# Nanobody substitutions against a Cytophagales SIP domain-containing protein

The target is a SIP domain-containing protein from Cytophagales, possibly a single domain of it. Its site comprises strand residues Tyr54, Phe55 and Asp76 to Pro79, loop residues including Met74, Leu75 and His96, and helix residues including Glu69, Tyr91, Arg98, Val99 and Trp103.

All structures and outcomes here come from calculation rather than measurement.

Target: MPGVPKRLGDTMDDLLGRSLYRTESKYHFFFGDETSLRLFSSLTHKIHANNQEYFGVLELREACTELPEQAGLMLDVVPRSDIPAGHAIHYVETLHERVWHVWHTAAFYLTGNAHSIKAFRKAILERGVDARNIIVQPYRAEGL

Starting nanobody: EVQLVESGGGLVQAGGSLRLSCVASGITLSAFLMAWYRQPPGNERDWVATIGIYYIAYADSVKGRFTVSRDNAKNTLYLQMNSLEPEDTATYYCWDKAFGIWGQGTLVTVSS

The predicted pose of the binder on its target:
Amino acid sequence: MPGVPKRLGDTMDDLLGRSLYRTESKYHFFFGDETSLRLFSSLTHKIHANNQEYFGVLELREACTELPEQAGLMLDVVPRSDIPAGHAIHYVETLHERVWHVWHTAAFYLTGNAHSIKAFRKAILERGVDARNIIVQPYRAEGL
Amino acid sequence: EVQLVESGGGLVQAGGSLRLSCVASGITLSAFLMAWYRQPPGNERDWVATIGIYYIAYADSVKGRFTVSRDNAKNTLYLQMNSLEPEDTATYYCWDKAFGIWGQGTLVTVSS
């Protein structure tokens, strides 16, 4: 829309990012899909500003594999599978044990499809992630 | 201790080619998101290319000339650099996102 004011520092994704961000965590782990990119961009700005680290994996359709780079996100990408979060769970299970030893202590941001979030959450809990470190934000079919 | 060691830098004429290697040690490889950066003399470190499991991306300035690849069996990341220009002169660093570590760098000098 022509004439819409520039952002006044508040977008829906920016508001959610402020609400969800765990300021005290050194490490931030992202799980999501194509719908997560704006939220993750908001979080990474805060993470970078506080000299913290982020890591993670996105389940994307083949046509969307370049979207994380276009959003300034350094996240790994795996293809969507018929099993909710199946490829992302496999990704986490194949991380080197020294990597996981650090990253299982992270704040985990589980976003996007609700079924995938539920499956991924179960998997990381089984691998020693503390439930208090898990932040869940399902995709909102938002036009309202 | 996890370490990244770059090699393959040197002096090359404009239009020439070099292949850089980055050997990871101290880990048994799993798929990691890794990247190449470069620091031109007197300038900030610039992103060059990223490689993950199913994901490769390049900075616009190197697209079509540089190719990143990985040999997980050798714990080695590569950067094939073709059609080199004097503006490609820099110290090249590999970087591992999961560990947040940098190599010590390898100098590439492209003469006109």

Numbering is sequential along each chain, not by antibody convention. Substitutions always refer to the binder, and the starting nanobody is the first running best.

## 1. Y54T/K97M

Binder Tyr54 (CDR2) lies against target Val77, Val78 and Pro79. Binder Lys97 (CDR3) contacts target Tyr54, Phe55 and Met74 and hydrogen-bonds to that tyrosine's backbone. Computed binding goes down sharply, and no reliable pose emerges. Methionine cannot donate lysine's hydrogen bond and threonine covers less surface, so either could be responsible.

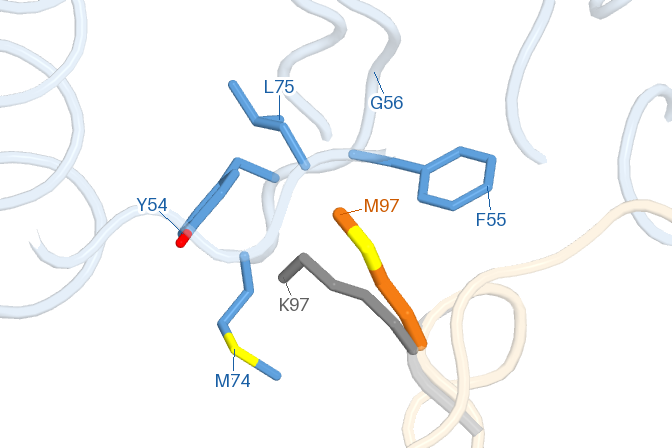
K97M, overlaid on the earlier pose near target Tyr54, Phe55 and Met74, with the old side chain gray, the new one orange and target residues blue. Here and below, any dashes link polar atoms that lie close in one sampled model; the description keeps to bonds found in a majority of the models.

## 2. Y54L/A98P

Binder Tyr54 covers target Val77 to Pro79, while binder Ala98 (CDR3) touches target Phe55 and Val99 and hydrogen-bonds through its backbone to Trp103. The calculation favors this design, which becomes the running best. Leu54 keeps the strand contacts and adds target Thr65, and Pro98 retains alanine's interactions. Leucine may fit the nonpolar strand better, or proline may stiffen CDR3.

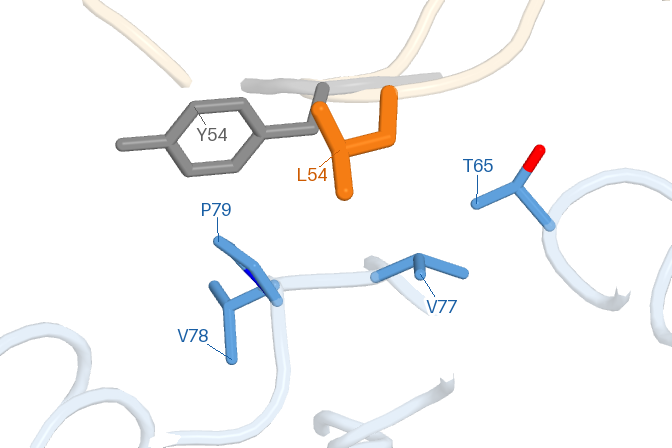
Y54L beside target Thr65, Val77, Val78 and Pro79.

## 3. Y55L

Binder Tyr55 (CDR2) now rests on target Val77 and hydrogen-bonds to the Leu75 backbone. Computed binding goes up, and Y55L is carried forward. Leu55 only grazes the target, but binder Leu54 gains a backbone-to-backbone hydrogen bond with target Val77, and binder Leu33 reaches target Phe55. Removing the ring may let neighboring residues settle more closely.

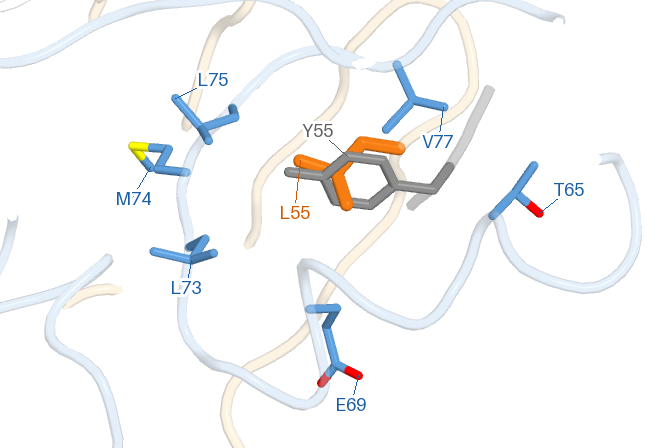
Y55L near target Glu69, Leu73, Leu75 and Val77.

## 4. T50S/I53F

In CDR2, Thr50 touches target Met74, and Ile53 contacts target Asp76 and Tyr91, with a backbone hydrogen bond to Asp76. The pair is disfavored by the calculation. Ser50 hardly reaches Met74, while Phe53 keeps the hydrogen bond but shifts to target Val78 and Pro79. Either the missing methyl group or the bulkier ring could explain the decline.

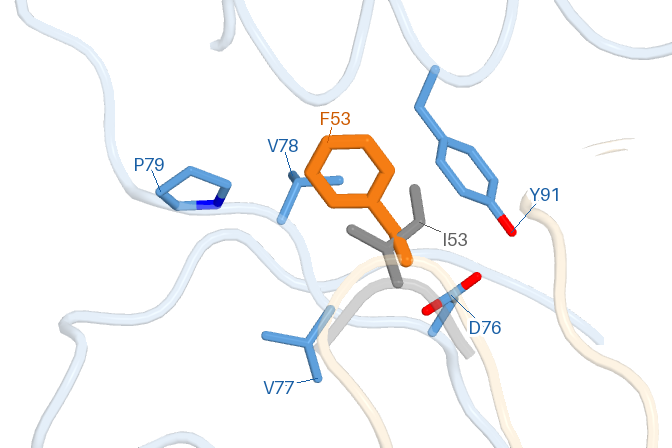
I53F among target Asp76, Val78, Pro79 and Tyr91.

## 5. A57S/F99L

Binder Ala57 (CDR2) touches target Glu69, and binder Phe99 (CDR3) lies on target His96 and Val99. Computed binding is essentially unchanged, so the running best stands. Ser57 still meets Glu69, and Leu99 keeps Val99 but loses His96, suggesting that the aromatic ring is dispensable.

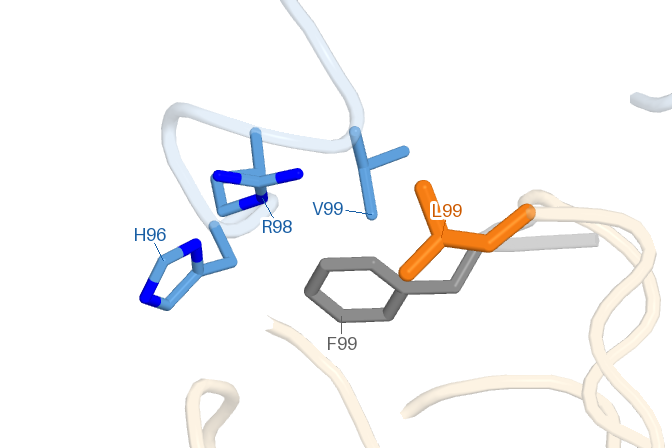
F99L beside target His96, Arg98 and Val99.

## 6. T50Y/F99Y

Binder Thr50 contacts target Met74, and binder Phe99 contacts target His96 and Val99. With both replaced by tyrosine, computed binding goes down. Tyr50 still touches Met74, Tyr99 keeps only Val99, and binder Leu33 loses target Phe55. A large ring at 50 may displace Leu33, although its effect is not isolated.

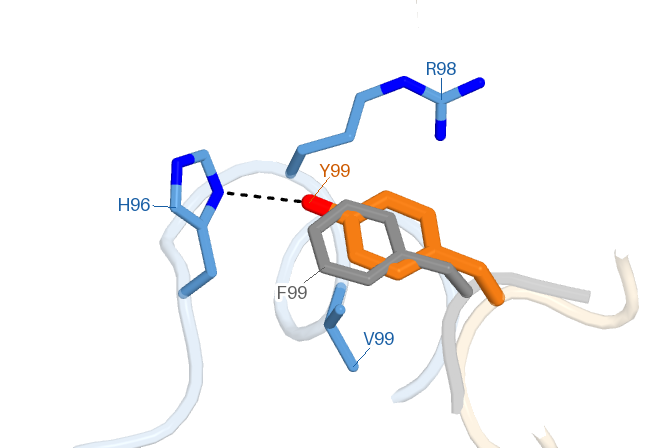
F99Y beside target His96, Arg98 and Val99.

## 7. I53V

Binder Ile53 sits against target Asp76 and Tyr91. Shortening it makes little difference to the calculation, and the substitution is not kept. Val53 preserves both contacts and the backbone hydrogen bond to Asp76, and adds target Val78. Isoleucine's extra carbon appears unnecessary.

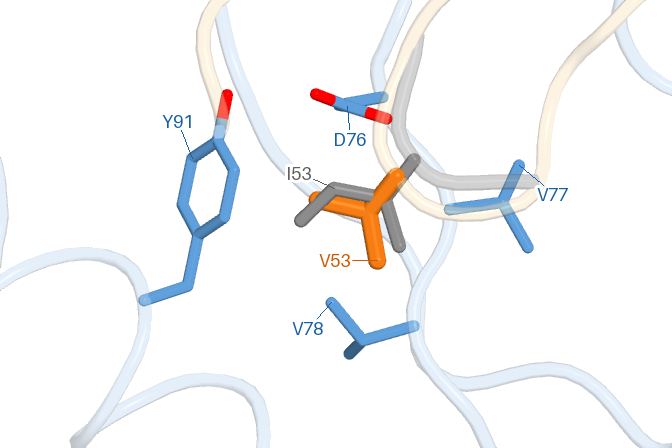
I53V near target Asp76, Val78 and Tyr91.

## 8. L33M/L54Y

Binder Leu33 (CDR1) nestles against target Phe55, Met74, Leu75 and Asp76, while binder Leu54 follows target Val77 to Pro79. The calculation strongly disfavors this design and finds no dependable binding mode. Tyr54 was compatible with the starting pose, which casts suspicion on the longer, unbranched Met33 without proving it responsible.

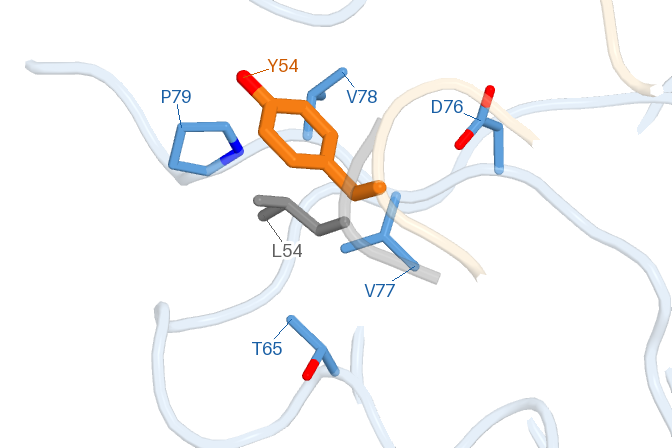
L54Y near target Thr65, Val77, Val78 and Pro79.

## 9. L33R/T50Y

Binder Leu33 and Thr50 both contact target Met74, and Leu33 also reaches Phe55, Leu75 and Asp76. Computed binding goes down steeply, leaving the placement uncertain. Tyr50 allowed a pose in design 6, so a long, charged arginine in this largely nonpolar patch is the likelier cause.

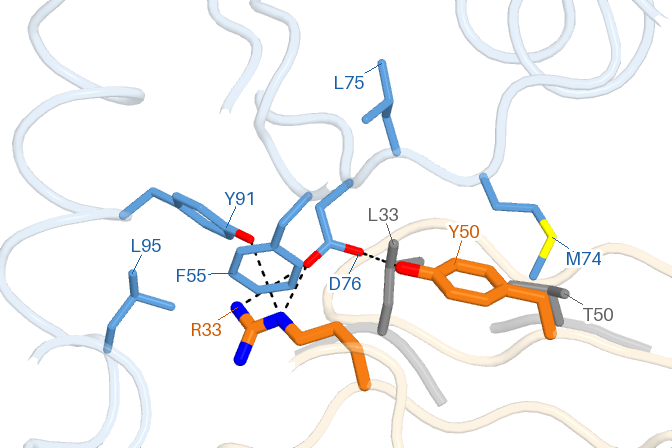
L33R/T50Y near target Phe55, Met74, Leu75 and Asp76.

## 10. L55T/A57S

Binder Leu55 skims target Glu69, Leu73, Leu75 and Val77, and binder Ala57 touches Glu69. Computed binding holds level, and neither substitution is retained. Thr55 contacts target Thr65 and Val77, and Ser57 stays on Glu69. Binder Leu54 loses its backbone bond to Val77, so that bond alone probably does not explain design 3.

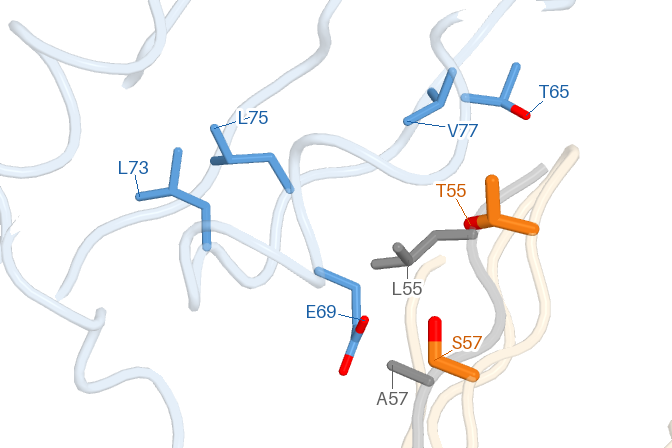
L55T/A57S near target Thr65, Glu69 and Val77.

## 11. F99E

Binder Phe99 rests on target His96 and Val99. The calculation rates glutamate about equally, leaving the running best in place. Glu99 keeps Val99 and forms a salt bridge with target Arg98. That gain may be offset by lost ring contact and the cost of removing water from the charges.

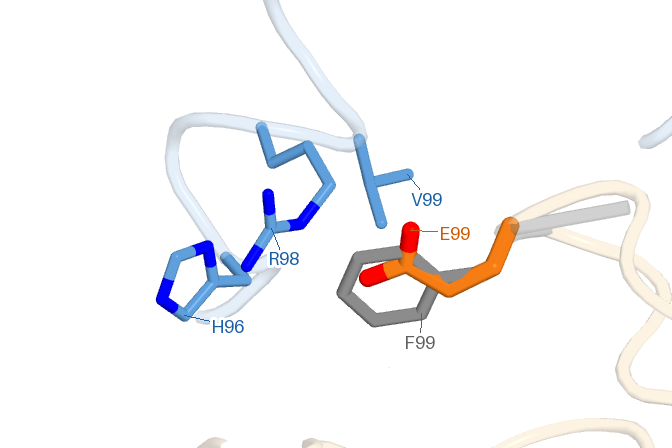
F99E beside target His96, Arg98 and Val99.

## 12. L33N

Binder Leu33 fills the space between target Phe55 and the Met74 to Asp76 segment. This substitution alone is heavily disfavored by the calculation, and no credible pose remains. Asparagine is similar in size but polar, which suggests that the patch needs a hydrophobic partner.

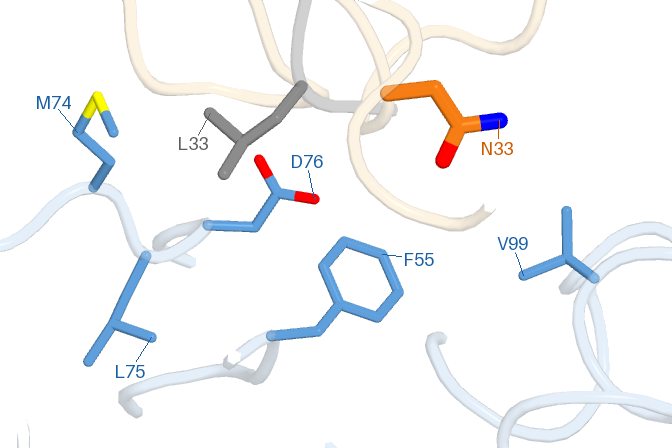
L33N among target Phe55, Met74, Leu75 and Asp76.

## 13. G52A

Binder Gly52 (CDR2) makes only marginal contact with target Asp76. Computed binding goes down by a large margin. Ala52 is just as marginal, but binder Leu33 loses target Phe55 and binder Thr50 loses target Met74. Glycine may permit a loop shape or close approach that even a methyl group disrupts.

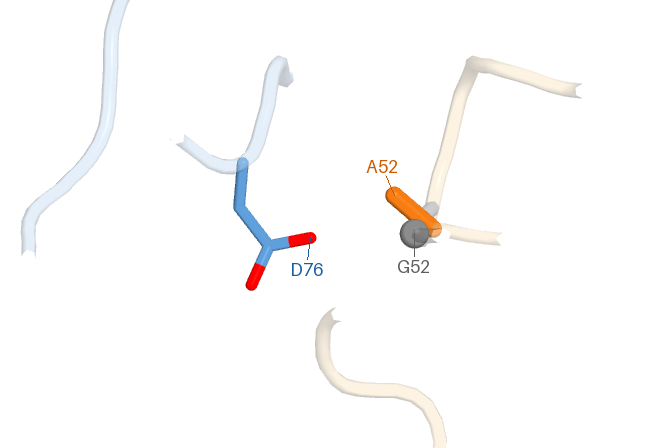
G52A beside target Asp76.

## 14. G52Y/K97M

Binder Gly52 lies near target Asp76, and binder Lys97 hydrogen-bonds to the target Tyr54 backbone while touching Phe55 and Met74. The design is strongly disfavored by the calculation and has no trustworthy pose. Design 13 suggests that a side chain at 52 could suffice for this, so the cost of Met97 remains unresolved.

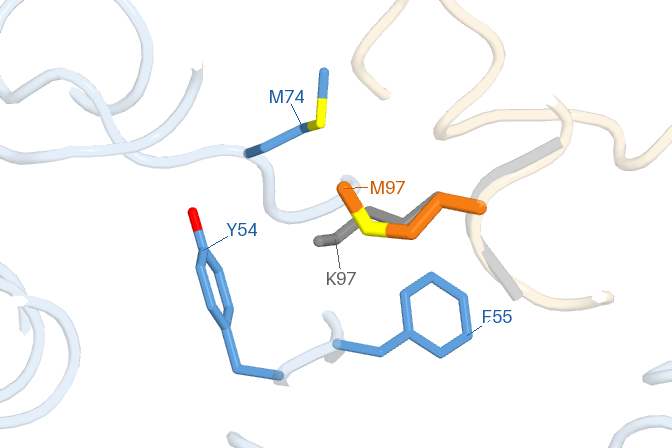
K97M, overlaid on the earlier pose near target Tyr54, Phe55 and Met74.

## 15. L33F/L54W

Binder Leu33 contacts target Phe55 and Met74 to Asp76, and binder Leu54 covers target Val77 to Pro79. A large drop in computed binding follows. Phe33 loses target Phe55, while Trp54 extends to target Glu62 and Thr65 but lacks the backbone bond to Val77. Binder Ile27 also leaves target His96. The larger rings may prevent close seating despite their added surface.

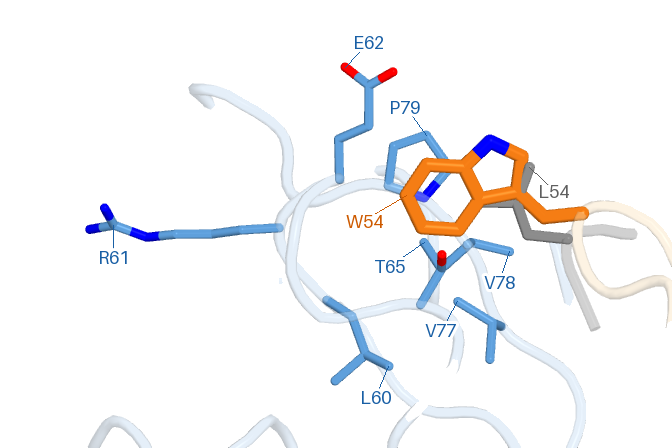
L54W near target Glu62, Thr65, Val77, Val78 and Pro79.

## 16. F32T/F99L

Binder Phe32 (CDR1) contacts target Tyr91, Thr94 and Leu95, and binder Phe99 contacts target His96 and Val99. Computed binding goes up, making this the running best. Thr32 merely brushes target Asp76, and Leu99 lies on target Arg98 and Val99. Binder Pro98 gains contact with target Trp103, and binder Trp47 meets target Met74 as Thr50 and Trp95 leave it. The interface appears to reseat. F99L was part of neutral design 5, which points toward F32T or the combination.

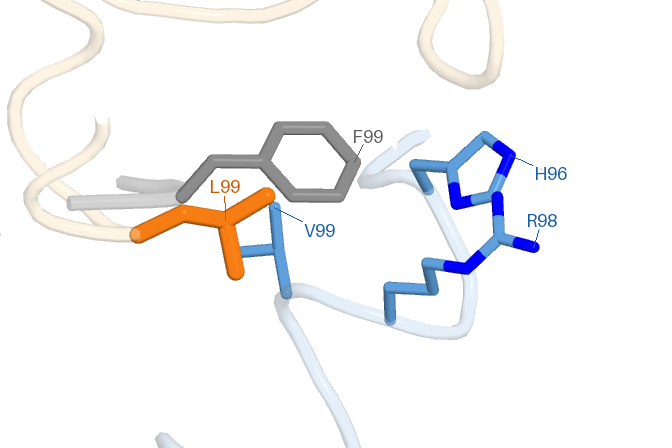
F99L beside target His96, Arg98 and Val99.

## 17. I53G

Binder Ile53 now touches target Asp76, Val78 and Tyr91. Removing its side chain leaves computed binding about the same, and the substitution is not adopted. Gly53 retains the backbone hydrogen bond to Asp76. Binder Ala31 gains contacts with target Leu95 and His96, including a backbone bond to His96, which may offset the lost packing.

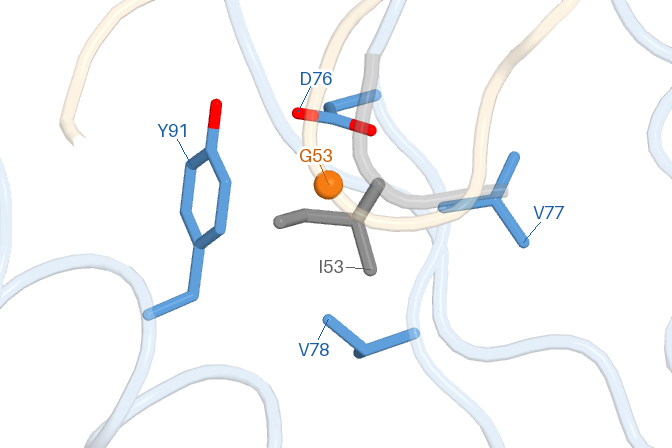
I53G near target Asp76, Val78 and Tyr91.

## The best design and what the target favors

Design 16 is best overall, carrying F32T/Y54L/Y55L/A98P/F99L. Its modelled interface is confident, and its computed binding is far above that of the start.

Final nanobody: EVQLVESGGGLVQAGGSLRLSCVASGITLSATLMAWYRQPPGNERDWVATIGILLIAYADSVKGRFTVSRDNAKNTLYLQMNSLEPEDTATYYCWDKPLGIWGQGTLVTVSS

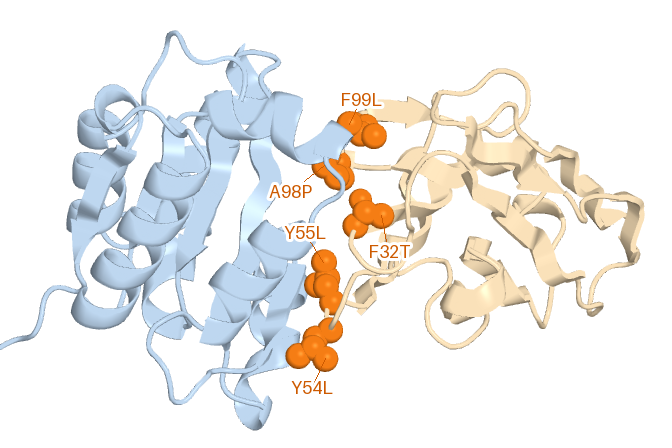
The final complex, with the target pale blue, the binder pale orange and side chains that differ from the start as orange spheres.

The predictions favor leucine at binder position 33, against target Phe55 and Met74 to Asp76, and glycine at 52. Along the target's Asp76 to Pro79 strand, they favor leucine at 54, while position 53 seems to contribute mainly a backbone hydrogen bond and accepts isoleucine, valine or glycine. In CDR3, the favored design has Lys97 bonded to the target Tyr54 backbone and Pro98 against target Phe55, Val99 and Trp103, though neither is tested alone.

Other positions are more permissive. Leucine or threonine suits 55, alanine or serine suits 57, and phenylalanine, leucine or glutamate suits 99. Threonine at 32 is favored together with Leu99.

The predictions argue most clearly against a polar residue at 33 or a side chain at 52. Designs that introduce aromatic rings at 33, 50, 53 or 54 are also disfavored, although each carries another substitution. Overall, the calculation prefers compact side chains that preserve the backbone hydrogen bonds over added bulk.